# Reading an antibody interface, mutant by mutant

The target, a bacterial enzyme of the catechol 2,3-dioxygenase-like lactoylglutathione lyase family: MPLDHIVTFLLTQNPDAATRFYRDMLGFTFVRDDGFALVFDLHGTPLRIGKVPSHTPAQNTVLGWEVSDMKAVVAELSAKGVAFERYPNMGQDEQGICTFPTGDKVAWFKDPDGNVLSLSQHAAV

The starting antibody Fv: VH: EVQLQQSGAELVKPGASVKLSCTASGFDITTYDMHWVKQRPEQGLEWIGRIWTYNGWTRYDPKFQGKATITADTSSNSAYLQVSSLTSEDTAVYYCARVDYSDYDDYYWGQGTSVTVSS VL: DIQMTQTTSSLSASLGDRVTISCRASQDIKKFLNWYQQKPDGTVKLLIYYTSLLQSGVPSRFSGSGSGTDYSLTISNLEQEDVATYFCQQEQSDVRTFGGGTKLEIK

Backbone model:
């Protein structure tokens, strides 16, 4: 079964802001606009963001990244203007970082369309 | 060479409609979003709306809903703006613009079309 | 939709001056704010995108700042070629809106 490579998908109703976010704030390479979608390279994984006139985002995380230094990445993104989401009863610190008993860390943020994104740091082995 | 060539100046009567054209050369409009912007004399810019030329979907500023209609014809590589029920408030220069997300300068503007609404 | 207000419609300054043009949004636009320059001949040029990032070919005497609802464009060391009308524009919403513009003149 030749399912060779994963492709990730999102929707945007605001391609201008989406491009500013993924290219300029997150630093991913813009590959092309093919008329239907904005295409980005996420360090070897394609992201296709379909352009639509209206989009209602899901409430769940739809794309996430593993990071080696959660505090540093959250601080850098916050300095660029990313607001990390705060949820009731999640035990988040002042940066919005949730630390589980295992030592694993998670933080959530949104892109301009309200798509929920996350950062995860797994506890050291 | 990328160019957006807009149709010539229009002198029209109140209550009429006008349809303005914007023809692309040097690129295929089906791979770009096309926008229209209005500028009344001695006034600022007003975004009218956009068309996703690939599928014909449109989005308008609510102020222009029912007043403006944006269309595209891929066979002629052209976008159009129709403005209906003309009044003196519609006297303006109308610009088409291409959006290109691969460049920091996201907009490439046509030369503008002057519309004068006069009795 | 999001309204953009430039309360100063006209500004006069001397060559070499530092001028600041203000722009206020009706709600938080999360730094999705651009600045455009329209020359007297009608040509429009993007100067600054995402609040503070200079477009290619724009002189470093132009700078932008702000957050939330309040943004500004600063022109240092004013030159004759800077005579233009300056517009802010938000793109936080899929309905783009421009400020009313600030006309800059040399006295």
């Amino acid at each position: 079964m030749p399912l060779d490579h994963i492709v990730t998908f999102l929707l945007t109703q605001n391609p201008d802001a989406a491009t500013r976010f993924y290219r300029d704030m997150l630093g991913f390479t813009f590959v092309r606009d093919d008329g239907f979608a904005l295409v980005f390279d996420l360090h070897g994984t394609p992201l296709r963001i379909g352009k639509v006139p209206s989009h209602t985002p899901a409430q769940n995380t739809v794309l996430g990244w593993e990071v080696s230094d959660m505090k540093a990445v959250v601080a850098e993104l916050s300095a660029k203007g990313v607001a990390f989401e705060r949820y009731p009863n999640m035990g988040q610190d002042e940066q919005g970082i949730c630390t589980f008993p295992t030592g694993d860390k998670v933080a959530w943020f949104k892109d301009p369309d309200g798509n929920v994104l996350s950062l995860s740091q797994h506890a050291a082995v | 060479e990328v160019q957006l060539q807009q149709s010539g100046a229009e002198l029209v009567k109140p209550g009429a409609s006008v349809k303005l054209s914007c023809t692309a050369s040097g690129f295929d409009i089906t791979t770009y979003d096309m926008h229209w912007v209005k500028q009344r004399p001695e006034q600022g810019l007003e975004w009218i709306g956009r068309i996703w030329t690939y599928n014909g979907w449109t989005r308008y500023d609510p102020k222009f809903q029912g007043k403006a209609t944006i269309t595209a014809d891929t066979s002629s590589n052209s976008a159009y703006l129709q403005v209906s029920s003309l009044t003196s408030e519609d006297t303006a220069v109308y610009y088409c613009a291409r959006v290109d997300y691969s460049d920091y300068d996201d907009y490439y503007w046509g030369q503008g079309t002057s519309v004068t609404v006069s009795s | 939709d999001i309204q953009m207000t430039q309360t100063t419609s006209s500004l006069s300054a001397s060559l070499g001056d530092r001028v600041t043009i203000s722009c206020r949004a009706s709600q938080d636009i999360k730094k999705f704010l651009n600045w455009y320059q329209q020359k007297p001949d009608g040509t429009v040029k993007l100067l600054i995108y995402y609040t503070s990032l200079l477009q290619s070919g724009v002189p470093s005497r132009f700078s932008g700042s702000g957050s939330g609802t309040d943004y500004s464009l600063t022109i240092s060391n004013l030159e004759q070629e800077d005579v233009a009308t300056y517009f802010c524009q938000q793109e936080q919403s899929d309905v783009r809106t421009f400020g009313g513009g600030t006309k800059l003149e040399i006295k």

The site centers on a target helix bearing Asp16, Arg20 and Arg23, flanked by loops and strands that present Phe30, Phe36 and Lys51. Antibody residues are marked VH or VL and numbered sequentially along each chain. Every structure and binding effect here is a computational prediction, not a measurement. Each mutant is compared with the parent sequence, meaning the best design so far.

## 1. VL Y50D

Would you class VL Y50D as affinity-enhancing, affinity-reducing or neutral? Affinity-reducing, by prediction. In CDR-L2, VL Tyr50 rests against the target's Met25. The mutant cannot be placed reliably, but a short, charged aspartate is plausibly a poor partner for that greasy side chain.

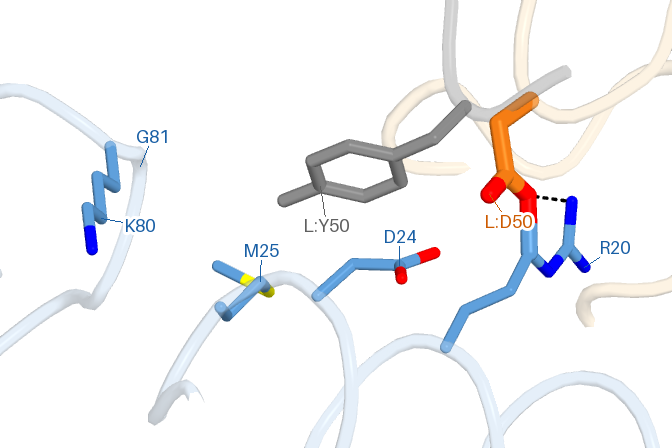
VL Y50D, with the old side chain gray, the new one orange, and target residues including Arg20, Asp24 and Met25 blue. The close-ups each come from a single predicted structure, whose polar contacts are dashed; the text counts only contacts that most of the models share.

## 2. VH S102T + VL Y50K

Does VH S102T + VL Y50K give better affinity than the parent sequence? No, poorer predicted affinity. VH Ser102, in CDR-H3, touches the target's Phe30, and VL Tyr50 touches Met25. Threonine adds a branch and lysine a charge, but with both changed and no dependable pose, neither can be singled out.

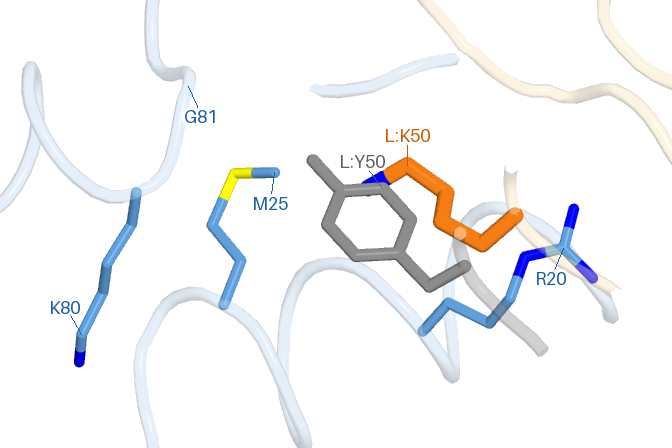
VL Y50K near the target's Arg20, Met25 and Lys80.

## 3. VL R96T

Help me check this one: is the VL R96T version a better binder? No, it is modelled as a poorer one. VL Arg96, in CDR-L3, lies against the target's Asp16 and forms a salt bridge with it. The mutant's pose is uncertain, though threonine may simply be too short to reach.

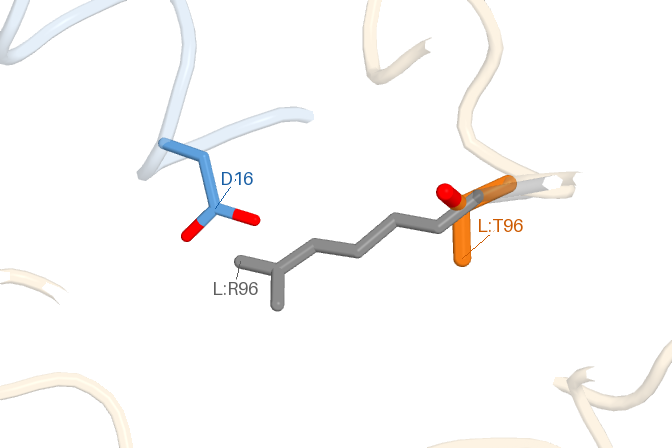
VL R96T laid onto the earlier design's pose, beside the target's Asp16.

## 4. VL R96E

Should we consider VL R96E a downgrade from the parent sequence? Yes, a predicted downgrade. Again no trustworthy pose emerges. Glutamate would replace the salt bridge to the target's Asp16 with a like charge, so repulsion is a reasonable inference.

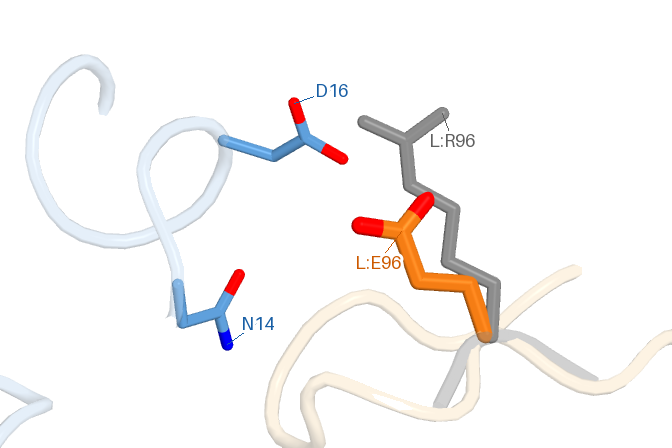
VL R96E laid onto the earlier design's pose, beside the target's Asn14 and Asp16.

## 5. VL N34E

How do you rate VL N34E: helps, hurts or neutral? It is predicted to hurt. VL Asn34, in CDR-L1, only grazes the target's Arg20. Glutamate might seem a natural partner, but VL Glu91 already pairs with that arginine, and another acid could crowd it. The mutant's placement is too doubtful to tell.

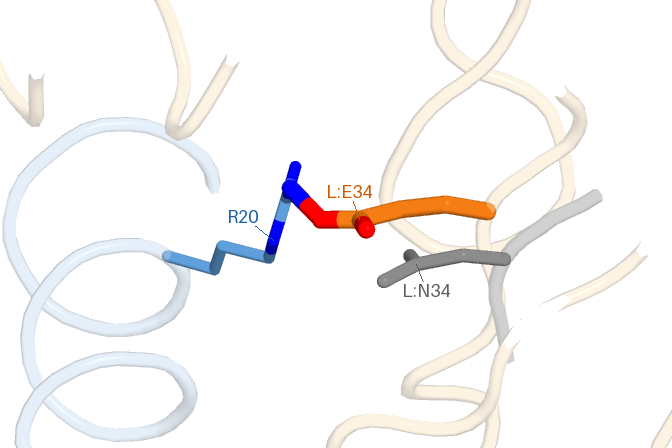
VL N34E near the target's Arg20.

## 6. VH D33P + VH Y101L

Is VH D33P + VH Y101L affinity-enhancing, affinity-reducing or neutral? The prediction is affinity-reducing. VH Asp33, in CDR-H1, forms a salt bridge with the target's Lys51. VH Tyr101 nestles among the target's Pro15, Asp16, Thr19, Phe30, Asp33 and Leu38, hydrogen bonding to Asp16 and, through backbone, to Arg23.

Proline removes the charge and leucine the broad ring. Either could matter, and the mutant has no reliable pose.

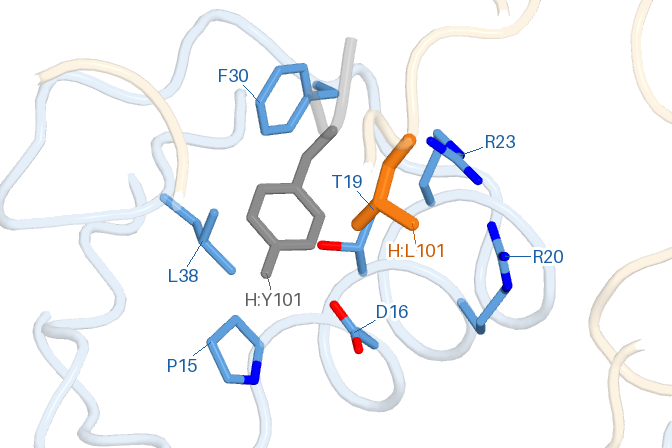
VH Y101L laid onto the earlier design's pose, among the target's Pro15, Asp16, Thr19, Phe30 and Leu38.

## 7. VH R50Y + VL N34Q

Does VH R50Y + VL N34Q improve affinity? No, computed affinity is poorer. VH Arg50, in CDR-H2, has its own salt bridge to the target's Asp16, which tyrosine cannot make. Glutamine lengthens the VL side chain near the target's Arg20. The pose is unresolved, and so is each mutation's share of the loss.

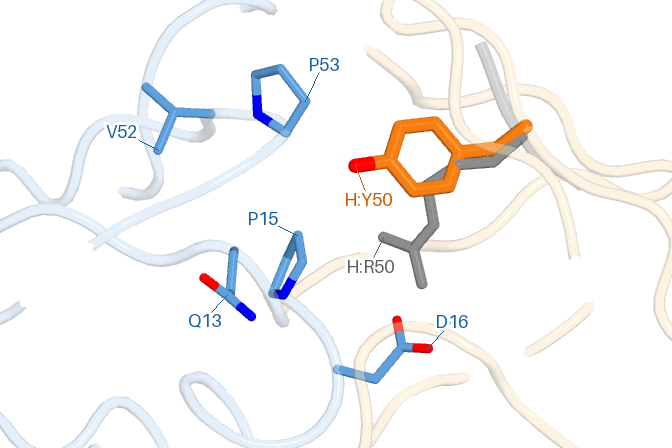
VH R50Y laid onto the earlier design's pose, near the target's Pro15 and Asp16.

## 8. VL Y50L

Check this one with me: is the VL Y50L version a better binder? Yes, a far better one by prediction. Where tyrosine met the target's Met25, leucine lies against both Met25 and Arg20. Elsewhere, VH Tyr107 gains a hydrogen bond to the target's Asp16, while VL Glu91 loses its packing against Arg20.

A compact nonpolar side chain probably fits well between methionine and the hydrocarbon stem of arginine. This mutant becomes the parent sequence.

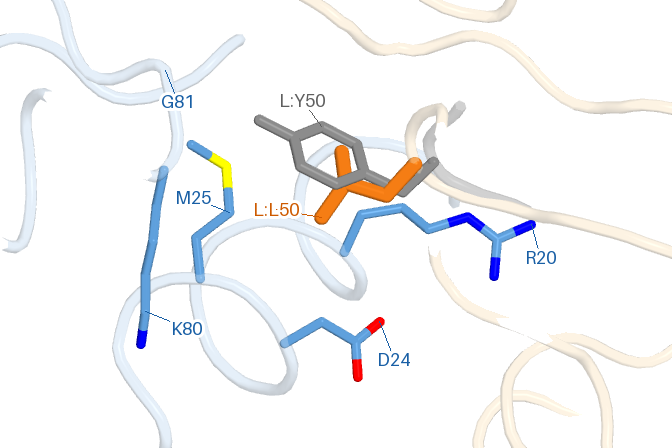
VL Y50L beside the target's Arg20, Asp24 and Met25.

## 9. VL F32E

Is VL F32E a downgrade? Yes, a large predicted downgrade. VL Phe32, in CDR-L1, covers the target's Ala17, Arg20, Met25 and Pro112, a mostly nonpolar patch. The mutant finds no convincing pose; glutamate would presumably give up the ring's packing and be costly to bury there.

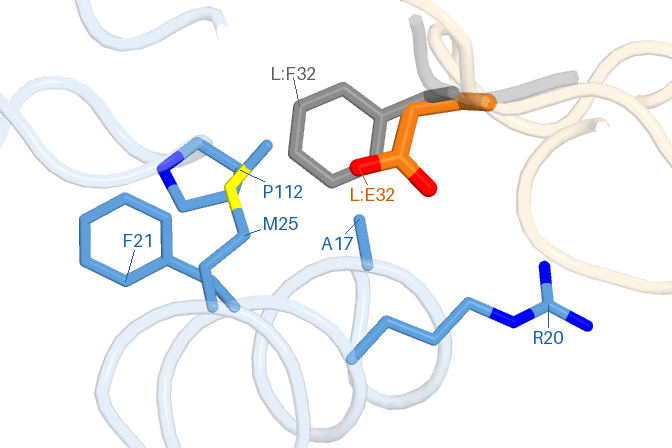
VL F32E among the target's Ala17, Arg20, Phe21, Met25 and Pro112.

## 10. VH W52D + VL L50Y

Does VH W52D + VL L50Y help, hurt or do neither? It hurts badly in the prediction. VH Trp52, in CDR-H2, spreads over the target's Pro15, Lys51 and Pro53, a surface aspartate could hardly cover. But the VL mutation also undoes the leucine at the target's Arg20 and Met25, which alone could explain a large drop. No secure pose is available to clarify matters.

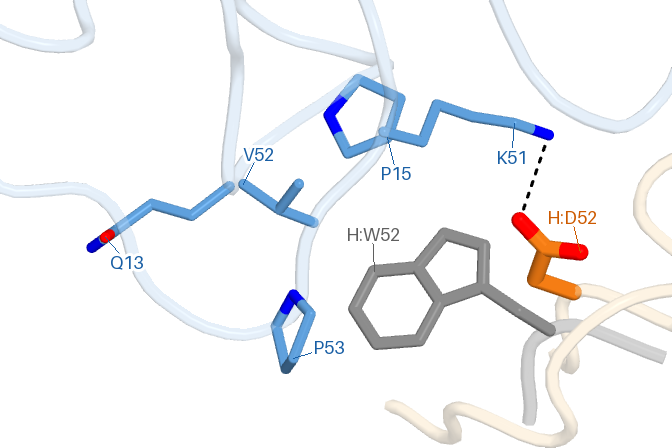
VH W52D near the target's Pro15, Lys51 and Pro53.

## 11. VH S102V + VL Y49L

Where does VH S102V + VL Y49L belong: enhancing, reducing or neutral? It is predicted to be strongly affinity-reducing. VH Val102 keeps serine's contact with the target's Phe30 and adds a backbone hydrogen bond to Arg23. In the framework, VL Leu49 touches the target's Arg20 just as tyrosine does. VH Tyr101 loses contact with the target's Asp33, but such modest changes do not explain so large a fall.

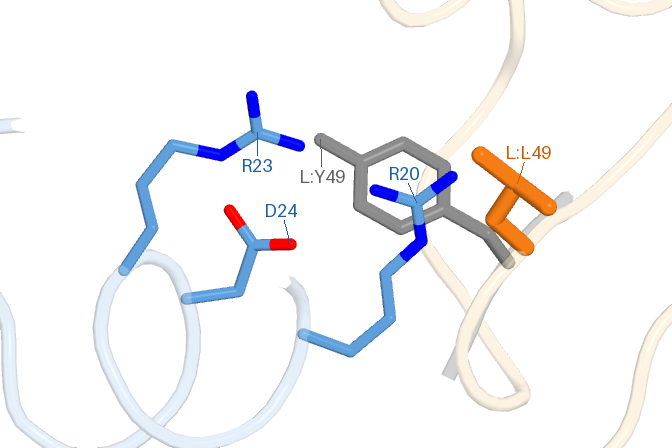
VL Y49L near the target's Arg20, Arg23 and Asp24.

## 12. VH Y54R + VH D103E

Does VH Y54R + VH D103E give better affinity than the parent sequence? Yes, better predicted affinity. In CDR-H2, VH Arg54 keeps tyrosine's contacts with the target's Gly35 and Phe36 and adds a hydrogen bond to the backbone of Asp34. VH Glu103 just brushes the target's Arg23, where aspartate has no steady contact. Meanwhile VH Asp105 loses its packing on the target's Arg20, and VH Tyr107 its bond to Asp16.

Arginine may suit this acidic target loop, but neither mutation is tested alone. Both are carried forward.

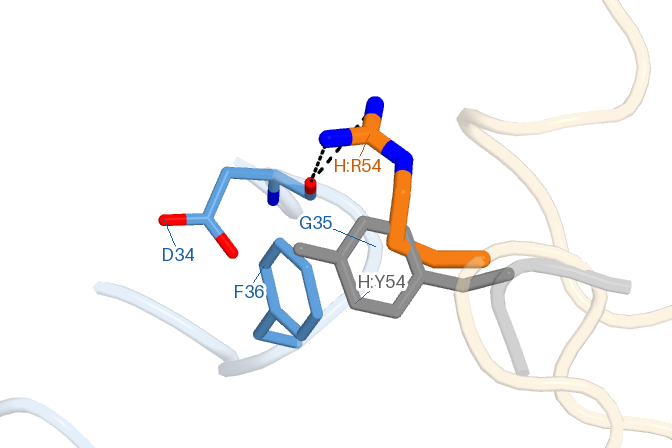
VH Y54R beside the target's Asp34, Gly35 and Phe36.

## 13. VH D33F

Another to check: is the VH D33F version a better binder? No, it is expected to be far poorer. Phenylalanine reaches the target's Pro15 and removes a like-charge pairing with the target's Asp33, but sacrifices the salt bridge to Lys51. VH Arg50 also loses its hold on the target's Pro15 and Asp16, and VH Arg54 its bond to Asp34.

The ring seems to disrupt its neighbors, and new contacts from VH Tyr101, VH Tyr104 and VL Lys31 do not compensate.

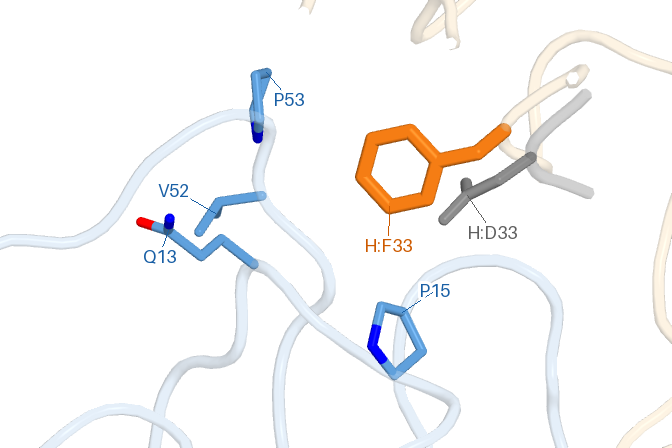
VH D33F, with the old binder laid onto the new pose, near the target's Gln13, Pro15, Val52 and Pro53.

## 14. VH Y101W

Should VH Y101W count as a downgrade? No, the prediction is essentially a lateral move. Tryptophan retains the packing on the target's Pro15, Asp16, Thr19, Phe30 and Leu38, but loses tyrosine's hydrogen bonds and its contact with the target's Asp33. The bond from VH Arg54 to the target's Asp34 also goes, as does VL Arg96's packing on Asp16.

Aromatic coverage may matter more here than those bonds. The parent sequence keeps tyrosine.

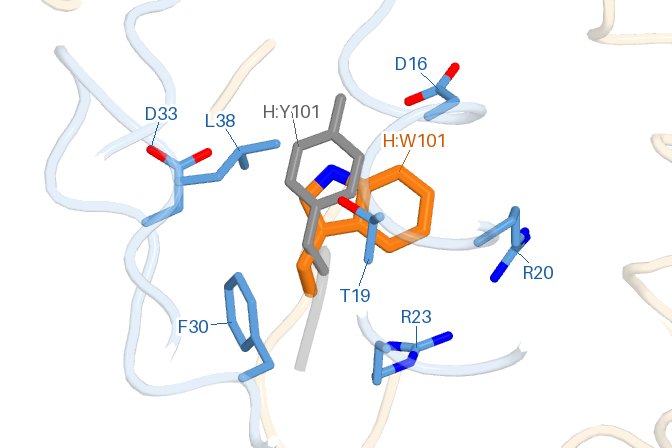
VH Y101W among the target's Asp16, Thr19, Phe30 and Leu38.

## 15. VL R96F

What is your rating for VL R96F: helps, hurts or neutral? It is predicted to help. Phenylalanine gives up arginine's salt bridge to the target's Asp16 and hydrogen bond to Asn14, yet still lies against Asp16. VH Tyr107 regains its bond to that aspartate, VL Ser93 makes a backbone hydrogen bond with the target's Asn14, and VL Lys31 reaches Gly81. VH Arg54 loses its bond to the target's Asp34.

Recalling threonine and glutamate, we can infer that this position needs to be filled without adding negative charge. Phenylalanine joins the parent sequence.

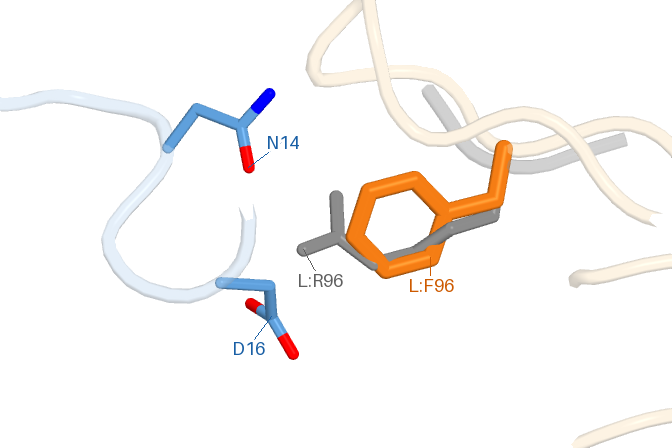
VL R96F beside the target's Asn14 and Asp16.

## 16. VL L50W

Would you call VL L50W affinity-enhancing, affinity-reducing or neutral? Sharply affinity-reducing, as modelled. Tryptophan touches the target's Arg20, Asp24 and Met25, just as leucine now does. However, VL Phe32 loses the target's Met25, VL Lys31 loses Gly81, and VH Ser102 loses Phe30. The bulky ring probably props the interface apart, consistent with leucine also beating tyrosine.

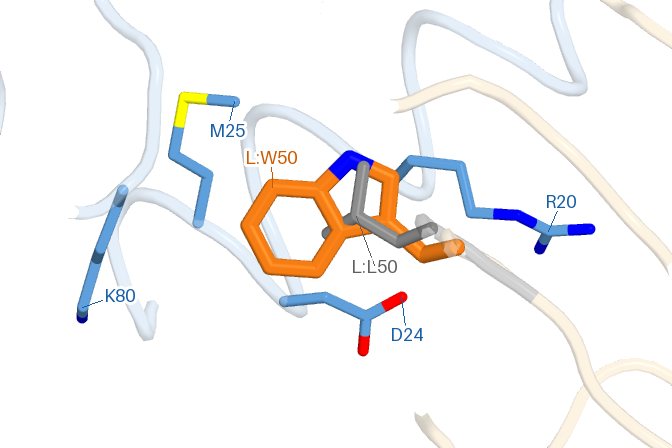
VL L50W beside the target's Arg20, Asp24 and Met25.

## 17. VL F96K

Does VL F96K give better affinity than the parent sequence? No, predicted affinity is about equal. Lysine keeps the packing on the target's Asp16 and restores the salt bridge and the hydrogen bond to Asn14, while VL Lys31 loses the target's Gly81. A long cation and an aromatic ring appear to be alternative ways of filling this space. Phenylalanine stays.

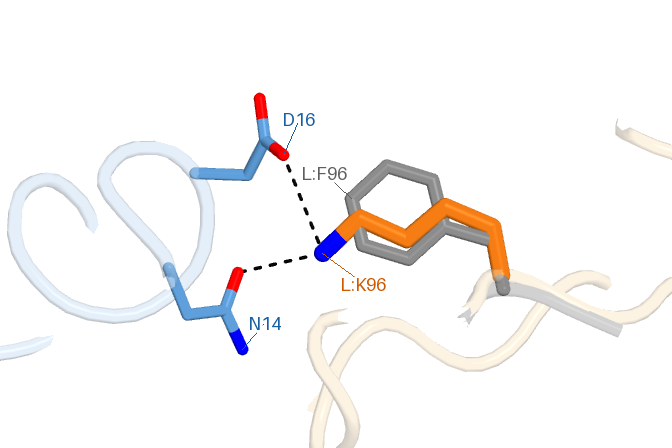
VL F96K beside the target's Asn14 and Asp16.

## What this target wants

The best design carries VH Y54R + VH D103E + VL Y50L + VL R96F. It is predicted to bind far better than the start, and its interface is modelled with confidence.

Its sequence: VH: EVQLQQSGAELVKPGASVKLSCTASGFDITTYDMHWVKQRPEQGLEWIGRIWTRNGWTRYDPKFQGKATITADTSSNSAYLQVSSLTSEDTAVYYCARVDYSEYDDYYWGQGTSVTVSS VL: DIQMTQTTSSLSASLGDRVTISCRASQDIKKFLNWYQQKPDGTVKLLIYLTSLLQSGVPSRFSGSGSGTDYSLTISNLEQEDVATYFCQQEQSDVFTFGGGTKLEIK

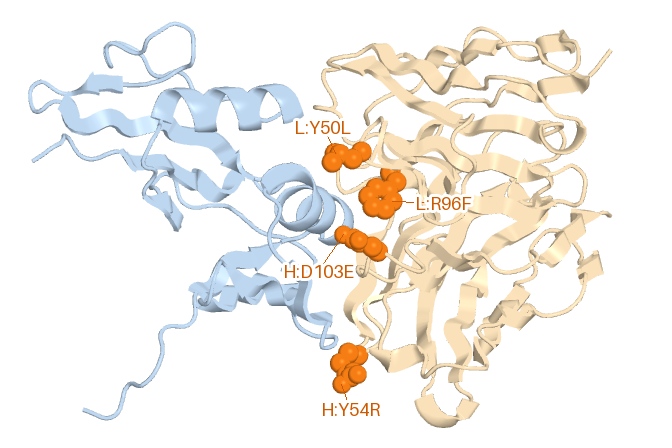
The final complex, with the target pale blue, the antibody pale orange, and side chains that differ from the start as orange spheres.

Around the target's Arg20 and Met25, the predictions favor a compact nonpolar leucine at VL 50 beside an aromatic VL Phe32. Between the target's Pro15 and Phe30, they accept tyrosine or tryptophan at VH 101. Against the target's Asp16, phenylalanine and lysine do about equally well at VL 96.

The favored design also keeps salt bridges from VH Asp33 to the target's Lys51, VH Arg50 to Asp16, VL Glu91 to Arg20, and VH Asp106 to Arg20 and Arg23. VH Trp52 and VH Trp57 cover the target's Val52 and Pro53, although neither is tested alone. VH Arg54, beside the target's Phe36, is supported only together with VH Glu103.

The predictions argue against acids at VL 32, 34, 50 and 96, a short threonine at VL 96, and bulky rings at VL 50 or VH 33, where a side chain can make contacts of its own while its neighbors lose theirs.